Antibody Fv mutations against a Nitrosopumilus DUF3426 protein

The target is a DUF3426 domain-containing protein from Nitrosopumilus sp.

Target sequence: MISASILPAAYAVESLDRLQVTSPRLADFRGNTVSENVIVNQLVVITANITNNQDISQDFVYIVQIKDSQNIIQYLNFFKAEVTPTKTFSPGVSWTPNISGKFVVEIYVWESFENPEPLSEFLTLNMTAS

Starting Fv, numbered sequentially along each chain: VH: EVKLEESGGGLVQPGGSMKLSCAASGFNMSMFEMDWVRQSPEKGLEWVAEILSGDGEPAIHYAESVKGRFTVSRDDSKSSVYLQMNSLRAEDTGIYYCSGINFEYWGQGTLVTVSA VL: QVVLTQSPGIMSASPGEKVTITCSASSSVLFMYWFQQKPGTSPKLWIYSTSFLHSGVPARFRGSGSGTSYSLTISRMEAEDAATYYCQQKYSYPLTFGGGTKLEIK

In silico complex, binder last:
């Protein structure tokens, strides 16, 4: 039986297990969940709950990409943050749709732009602007 | 309607202290990072500080020129952000803006003049 | 820190002219942000994530670039476009702005 050195790095949570990303949703400025049917020229917030499953703080980038029905990107923005051990953080980015139509909202949570390891599976939402 | 209103600016001598406030309304400030940006004729726009949202101790970042002298804080229950400025220097003179929601909204600014 | 160098510092354009303002970063920044400011007012977000127009921005504006080289283009200058334009990077702390480009109407 080897006396294993304590292996904090070897016991490090795999990148996809570091954060739990739940409740992807559209919201208003007050943080109230709104339906997937939104109004052109009316701002919507794209948010999710991000829980740190680790004993250490985790830097991340919250990335939102929105594609129309022709798969053309209509929105791309991001938010850099840090979530402390075991805490939940609900980042938001805002978009004011300027065209009507159906959209797919994609949410990515990466470690950084320099090291784009996904910290969760990406999430999607549907949105219809009219 | 989203509004940001800065206050607390004025005339101060070098080495003095001043606290700026930013009152936010029309949105849930706890969901968003908040920033201080200053502007002078010599330097144009200069980012000063950012305070992130989150449970617990929010992450804070400062421009190198103000580290150790300025302290940003937030009170989400009062929808307010603060900038405590200590050891003020002439080069800190400028209009100080509060900005939020990924720099989409800005206040009208408050003038800080540091002059002997 | 990432230094943003805007060019030109000041320029004039006649109505209908194409205008191009550049922003060069000292290291790669992935995205660029642009702000418009008129005298006596606060900056307004104009272009975000390099190429996306903020709500209410006229379609004659265009953002482009990658890596260290970014630009704001006006396809046909209008009098209301006279303003100072600032670029910003949010890629790495500290966040930084360019020195500004003052665009005047002839």

All structures and binding changes described here are computed predictions, not experimental observations.

1. Q: Is the variant with lysine in place of light-chain Tyr48 predicted to bind more strongly? A: No, it appears to bind more weakly. This framework residue rests against target Tyr75 before and after, and heavy-chain Met31 gains a backbone hydrogen bond to target Gly92. A charged chain may be a poorer neighbour for Tyr75 than an aromatic ring. The starting design remains the running best.

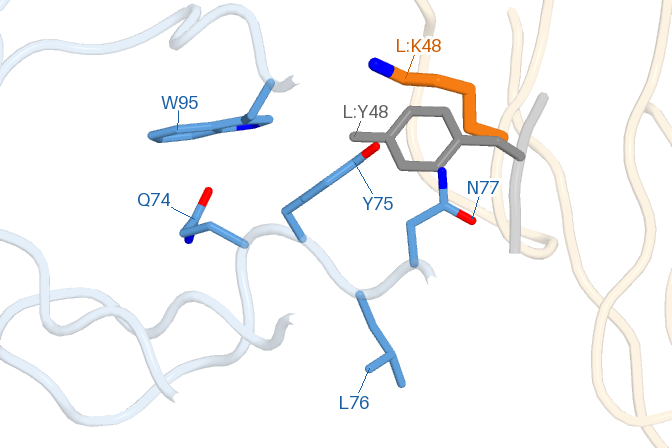
Lysine in place of light-chain Tyr48 near target Tyr75, with the old side chain gray, the new one orange and target residues blue. Throughout, dashed lines are the polar contacts of just the one model drawn; the description keeps to bonds found in a majority of the models.

2. Q: In the model, do glutamate in place of heavy-chain Asp55 and proline in place of light-chain Leu30 tighten or loosen the complex? A: Neither; it is about as stable, and neither mutation is kept. In CDR-H2, the longer glutamate retains contact with target Thr88, hydrogen-bonds to its backbone and reaches Lys87. In CDR-L1, proline meets target Phe113 as leucine did. Heavy-chain Leu52 loses target Phe79, so gains and losses may cancel.

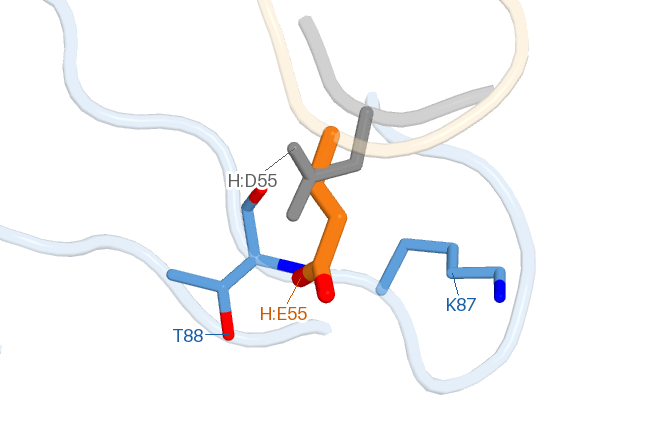
Glutamate in place of heavy-chain Asp55, with target Lys87 and Thr88.

3. Q: How would you describe the predicted impact of asparagine in place of heavy-chain Met31 on binding? A: Negative, most likely, so it is dropped. This CDR-H1 methionine lies against target Gly31 and Thr47, whereas asparagine only grazes Gly31 and Ser90 through Gly92. The shorter, polar side chain probably cannot fill the same space.

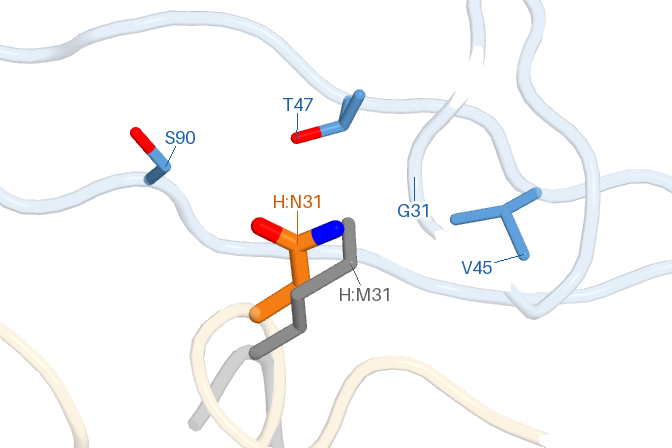
Asparagine in place of heavy-chain Met31, with target Gly31, Thr47 and Ser90.

4. Q: Is it correct to say that tryptophan in place of light-chain Phe52 outperforms the running best in predicted binding? A: Incorrect; it underperforms badly and is discarded. The CDR-L2 phenylalanine spans target Ile73, Gln74, Tyr75 and Leu76. Tryptophan keeps only Ile73 and Gln74, and light-chain Phe31 loses target Phe113. The larger ring seems unable to settle along this stretch.

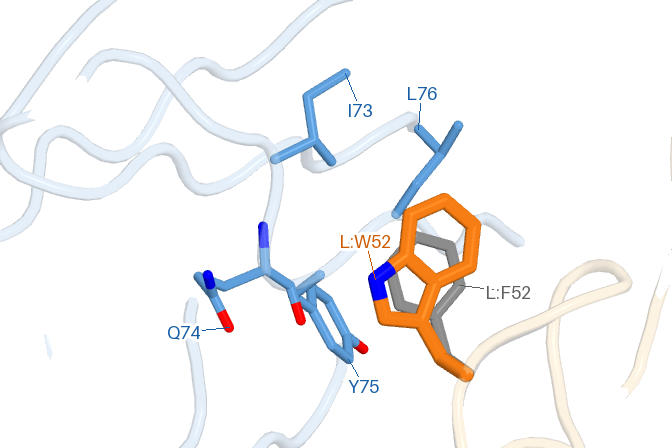
Tryptophan in place of light-chain Phe52, with target Ile73 through Leu76.

5. Q: Is the variant with aspartate in place of heavy-chain Phe32 predicted to bind more strongly? A: No, it appears to bind far more weakly and is set aside. In CDR-H1, phenylalanine covers target Val45 and Gly92, while aspartate makes no lasting contact. Heavy-chain Ile101 also loses target Phe29. A small, charged group probably leaves this nonpolar patch uncovered.

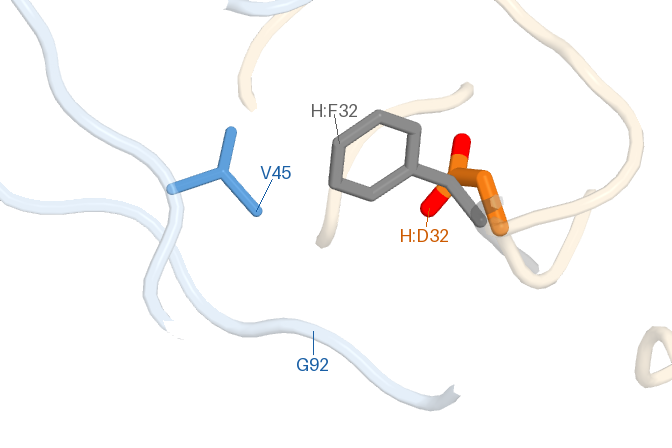
Aspartate in place of heavy-chain Phe32, with target Val45 and Gly92.

6. Q: In the model, does methionine in place of light-chain Tyr48 tighten or loosen the complex? A: Neither; predicted binding is essentially unchanged, and tyrosine stays. Methionine preserves the contact with target Tyr75. Heavy-chain Met31 gains the backbone bond to target Gly92, while heavy-chain Leu52 loses target Phe79. An uncharged, nonpolar chain can apparently substitute for the ring.

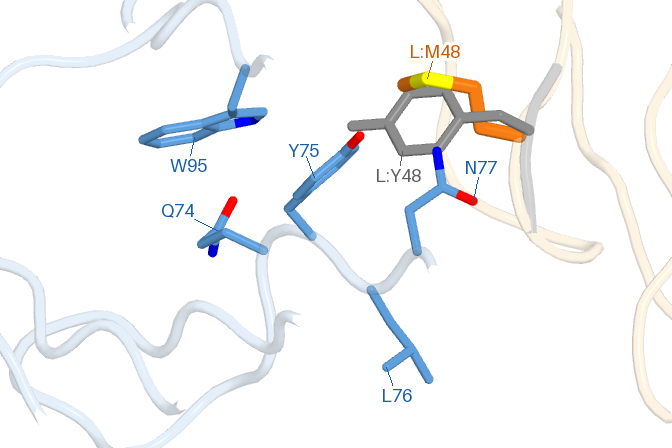
Methionine in place of light-chain Tyr48, with target Tyr75 and its neighbours.

7. Q: How would you describe the predicted impact of arginine in place of light-chain Tyr48? A: Negative, most likely, and it is not kept. Arginine still meets target Tyr75. The heavy-chain changes of step 6 recur, and light-chain Tyr93 reaches target Lys80. Contacts alone do not explain the decline, but with lysine also worse and methionine tolerated, positive charge is the likely cause.

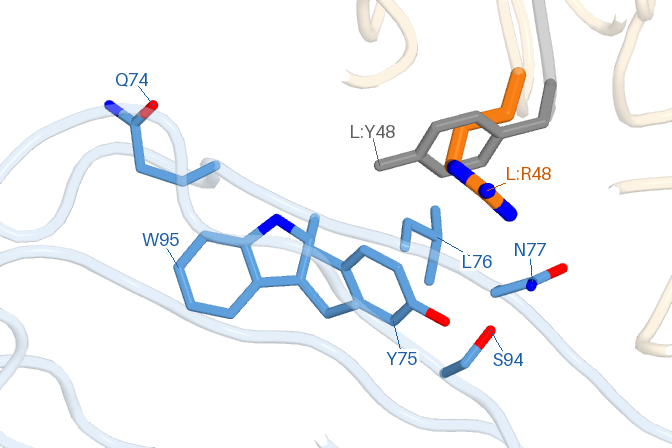
Arginine in place of light-chain Tyr48, with target Tyr75, Asn77 and Trp95.

8. Q: Is it correct to say that the variant with serine in place of heavy-chain Glu57 and tyrosine in place of light-chain Leu95 outperforms the running best in predicted binding? A: Correct; it does, and both mutations are carried forward. The CDR-H2 residue only brushes target Thr84 in either form, and the CDR-L3 residue has no stable target contact before or after. Heavy-chain Ala59 gains target Glu82, while light-chain Tyr91 loses its hydrogen bond to target Glu114. These contacts hardly explain the gain, and neither mutation can be credited alone.

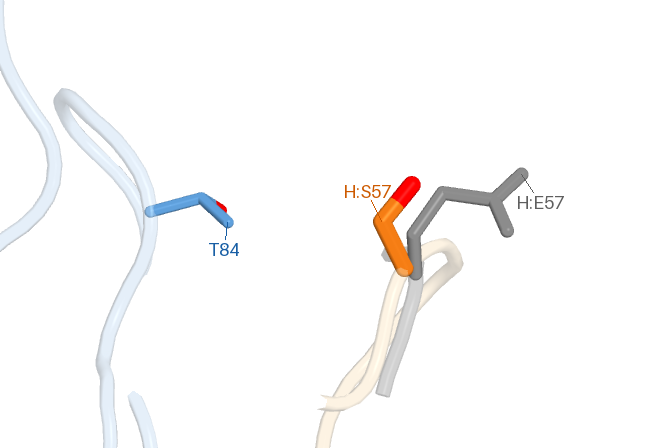
Serine in place of heavy-chain Glu57, with target Thr84.

9. Q: Is the variant with tyrosine in place of heavy-chain Ser53 and leucine in place of light-chain Phe31 predicted to bind more strongly? A: No, it appears much weaker, and both are dropped. In CDR-H2, tyrosine extends serine's contact with target Phe89 to Ser90 and Pro91, and hydrogen-bonds to the Ser90 backbone. In CDR-L1, leucine keeps target Phe78 but gives up Leu76 and Phe113. That lost hydrophobic coverage is a plausible cause, though the step does not separate the mutations.

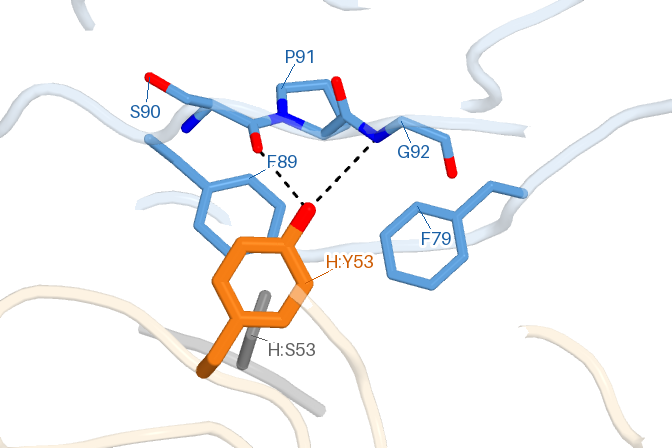
Tyrosine in place of heavy-chain Ser53, with target Phe89, Ser90 and Pro91.

10. Q: In the model, do tryptophan in place of heavy-chain Glu104 and lysine in place of light-chain Ser55 tighten or loosen the complex? A: They loosen it greatly, and neither is kept. In CDR-H3, tryptophan trades glutamate's hydrogen bond to target Ser94 for contact with Leu43 and Ser94. In CDR-L2, lysine stays against target Thr96 and adds a hydrogen bond to the Asn41 backbone. Light-chain Phe31 loses target Phe113. The lost bond or the added bulk may matter, but either mutation could be responsible.

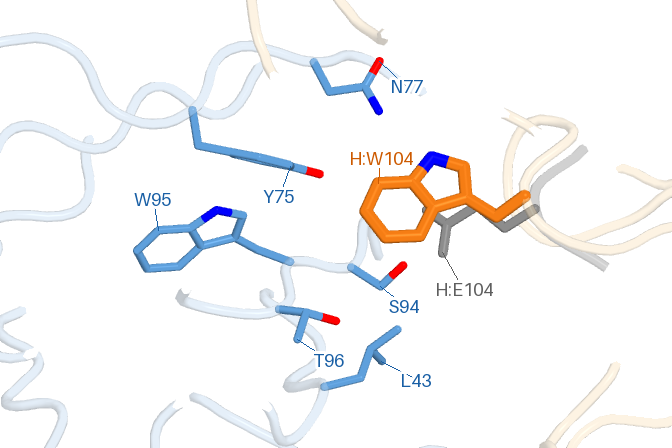
Tryptophan in place of heavy-chain Glu104, with target Leu43 and Ser94.

11. Q: How would you describe the predicted impact of methionine in place of heavy-chain Ser53? A: Positive, most likely, and it joins the running best. Serine touches only target Phe89, whereas methionine also reaches Phe79 and Pro91. Heavy-chain Asn102 gains a hydrogen bond to target Asn77. A flexible, nonpolar chain seems well suited to the space among these rings.

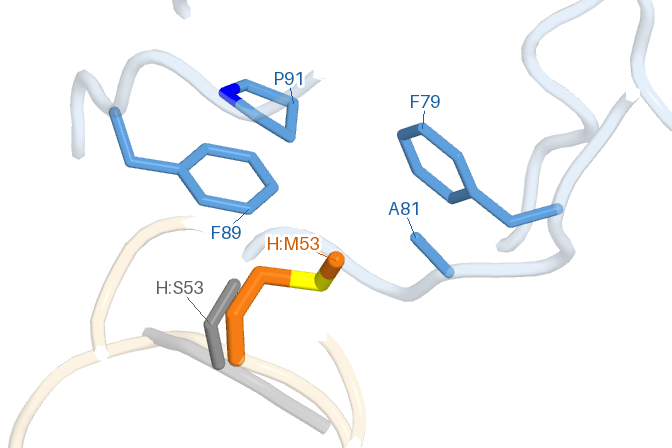
Methionine in place of heavy-chain Ser53, with target Phe79, Phe89 and Pro91.

12. Q: Is it correct to say that histidine in place of light-chain Ser49 outperforms the running best in predicted binding? A: Incorrect; it falls far short, so serine stays. This CDR-L2 serine hydrogen-bonds to the backbone of target Leu76, which histidine merely touches. Heavy-chain Asn102 and Glu104 lose their bonds to the target's Phe78 backbone and Ser94, and heavy-chain Ala59 loses target Glu82. Despite new heavy-chain contacts with target Gly92 and Lys87, the ring appears too bulky for this close approach.

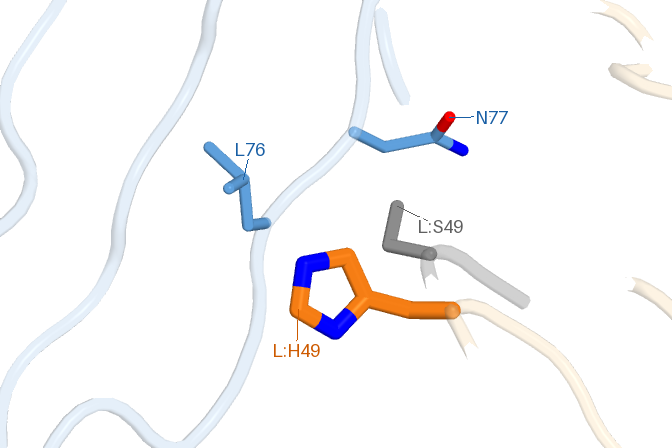
Histidine in place of light-chain Ser49, with target Leu76 and Asn77.

13. Q: Is the variant with leucine in place of light-chain Lys90 predicted to bind more strongly? A: No, it appears comparable, and lysine is retained. Both side chains lean on target Phe78 from CDR-L3. The contact probably relies on lysine's hydrocarbon stem, which leucine can mimic.

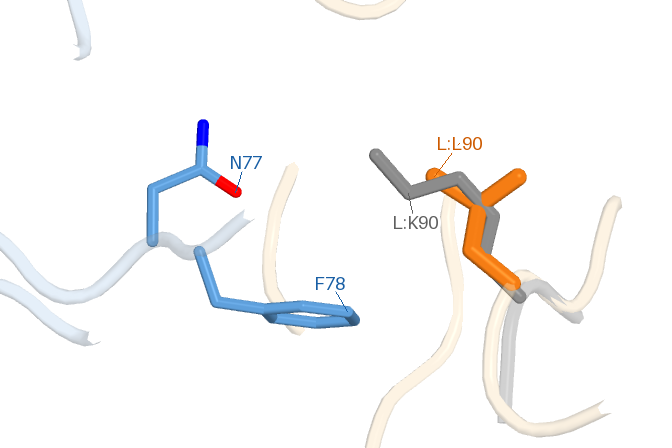
Leucine in place of light-chain Lys90, with target Asn77 and Phe78.

14. Q: In the model, does leucine in place of heavy-chain Glu33 tighten or loosen the complex? A: It tightens the complex and is carried forward. In the running best, this CDR-H1 glutamate only skims target Phe79, whereas leucine sits firmly against it. Replacing a carboxylate with hydrocarbon beside an aromatic ring probably improves packing and lowers the cost of shedding water.

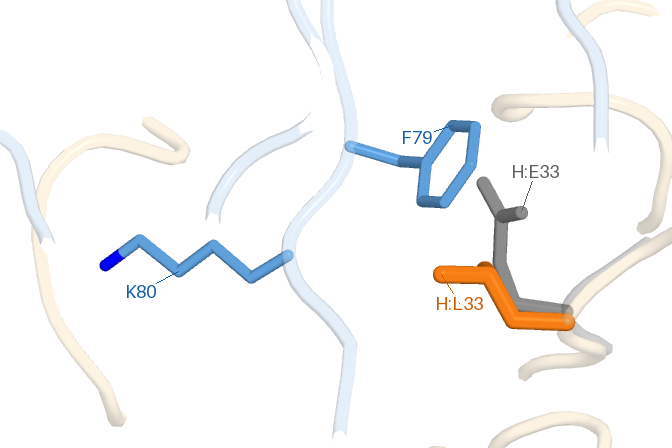
Leucine in place of heavy-chain Glu33, with target Phe79 and Lys80.

15. Q: How would you describe the predicted impact of histidine in place of heavy-chain Met31? A: Negative, most likely, so methionine stays. Histidine leaves target Gly31 and Thr47 and hydrogen-bonds to the backbones of Ser90 and Gly92. Heavy-chain Phe32 gains target Gly92 but loses Phe29, heavy-chain Asn28 loses its bond to the target's Arg30 backbone, and heavy-chain Met53 loses target Phe79. As with asparagine, a polar residue seems unable to replace methionine's packing.

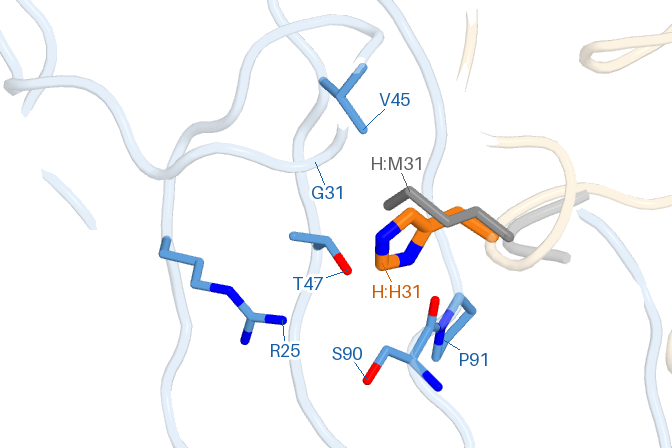
Histidine in place of heavy-chain Met31, with target Gly31, Thr47 and Ser90.

The best design overall comes from step 14 and carries heavy-chain Leu33, Met53 and Ser57 with light-chain Tyr95. It is predicted to bind far better than the start, and its interface is modelled with confidence.

Final sequence: VH: EVKLEESGGGLVQPGGSMKLSCAASGFNMSMFLMDWVRQSPEKGLEWVAEILMGDGSPAIHYAESVKGRFTVSRDDSKSSVYLQMNSLRAEDTGIYYCSGINFEYWGQGTLVTVSA VL: QVVLTQSPGIMSASPGEKVTITCSASSSVLFMYWFQQKPGTSPKLWIYSTSFLHSGVPARFRGSGSGTSYSLTISRMEAEDAATYYCQQKYSYPYTFGGGTKLEIK

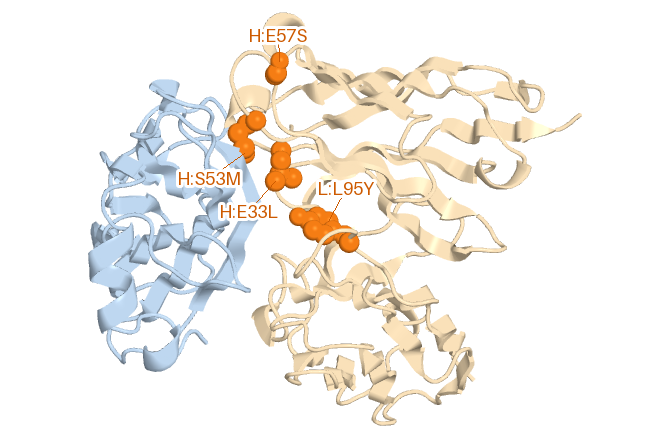
The whole final complex, with the target pale blue, the binder pale orange and side chains that differ from the start as orange spheres.

The predictions favor nonpolar coverage of this target's exposed aromatic residues. On the heavy chain, that means leucine at 33 and methionine at 53 against target Phe79, with the methionine also reaching Phe89. It also means keeping heavy-chain Met31 against target Gly31 and Thr47, and heavy-chain Phe32 against target Val45 and Phe29. Heavy-chain Val2, Phe27, Ile101 and Tyr105 also surround target Phe29, though they are untested.

On the light chain, the models favor phenylalanine at 52 along target Ile73 through Leu76, tyrosine or methionine at 48 beside target Tyr75, and a small serine at 49 bonding to the target's Leu76 backbone. Position 90 accepts lysine or leucine. Light-chain Phe31 and heavy-chain Glu104 look worth keeping, although each is changed only as part of a pair.

The predictions disfavor positive charge at light-chain 48, larger rings at light-chain 49 and 52, and polar or charged replacements at heavy-chain 31 and 32. New hydrogen bonds that come at the expense of existing packing bring no predicted gain.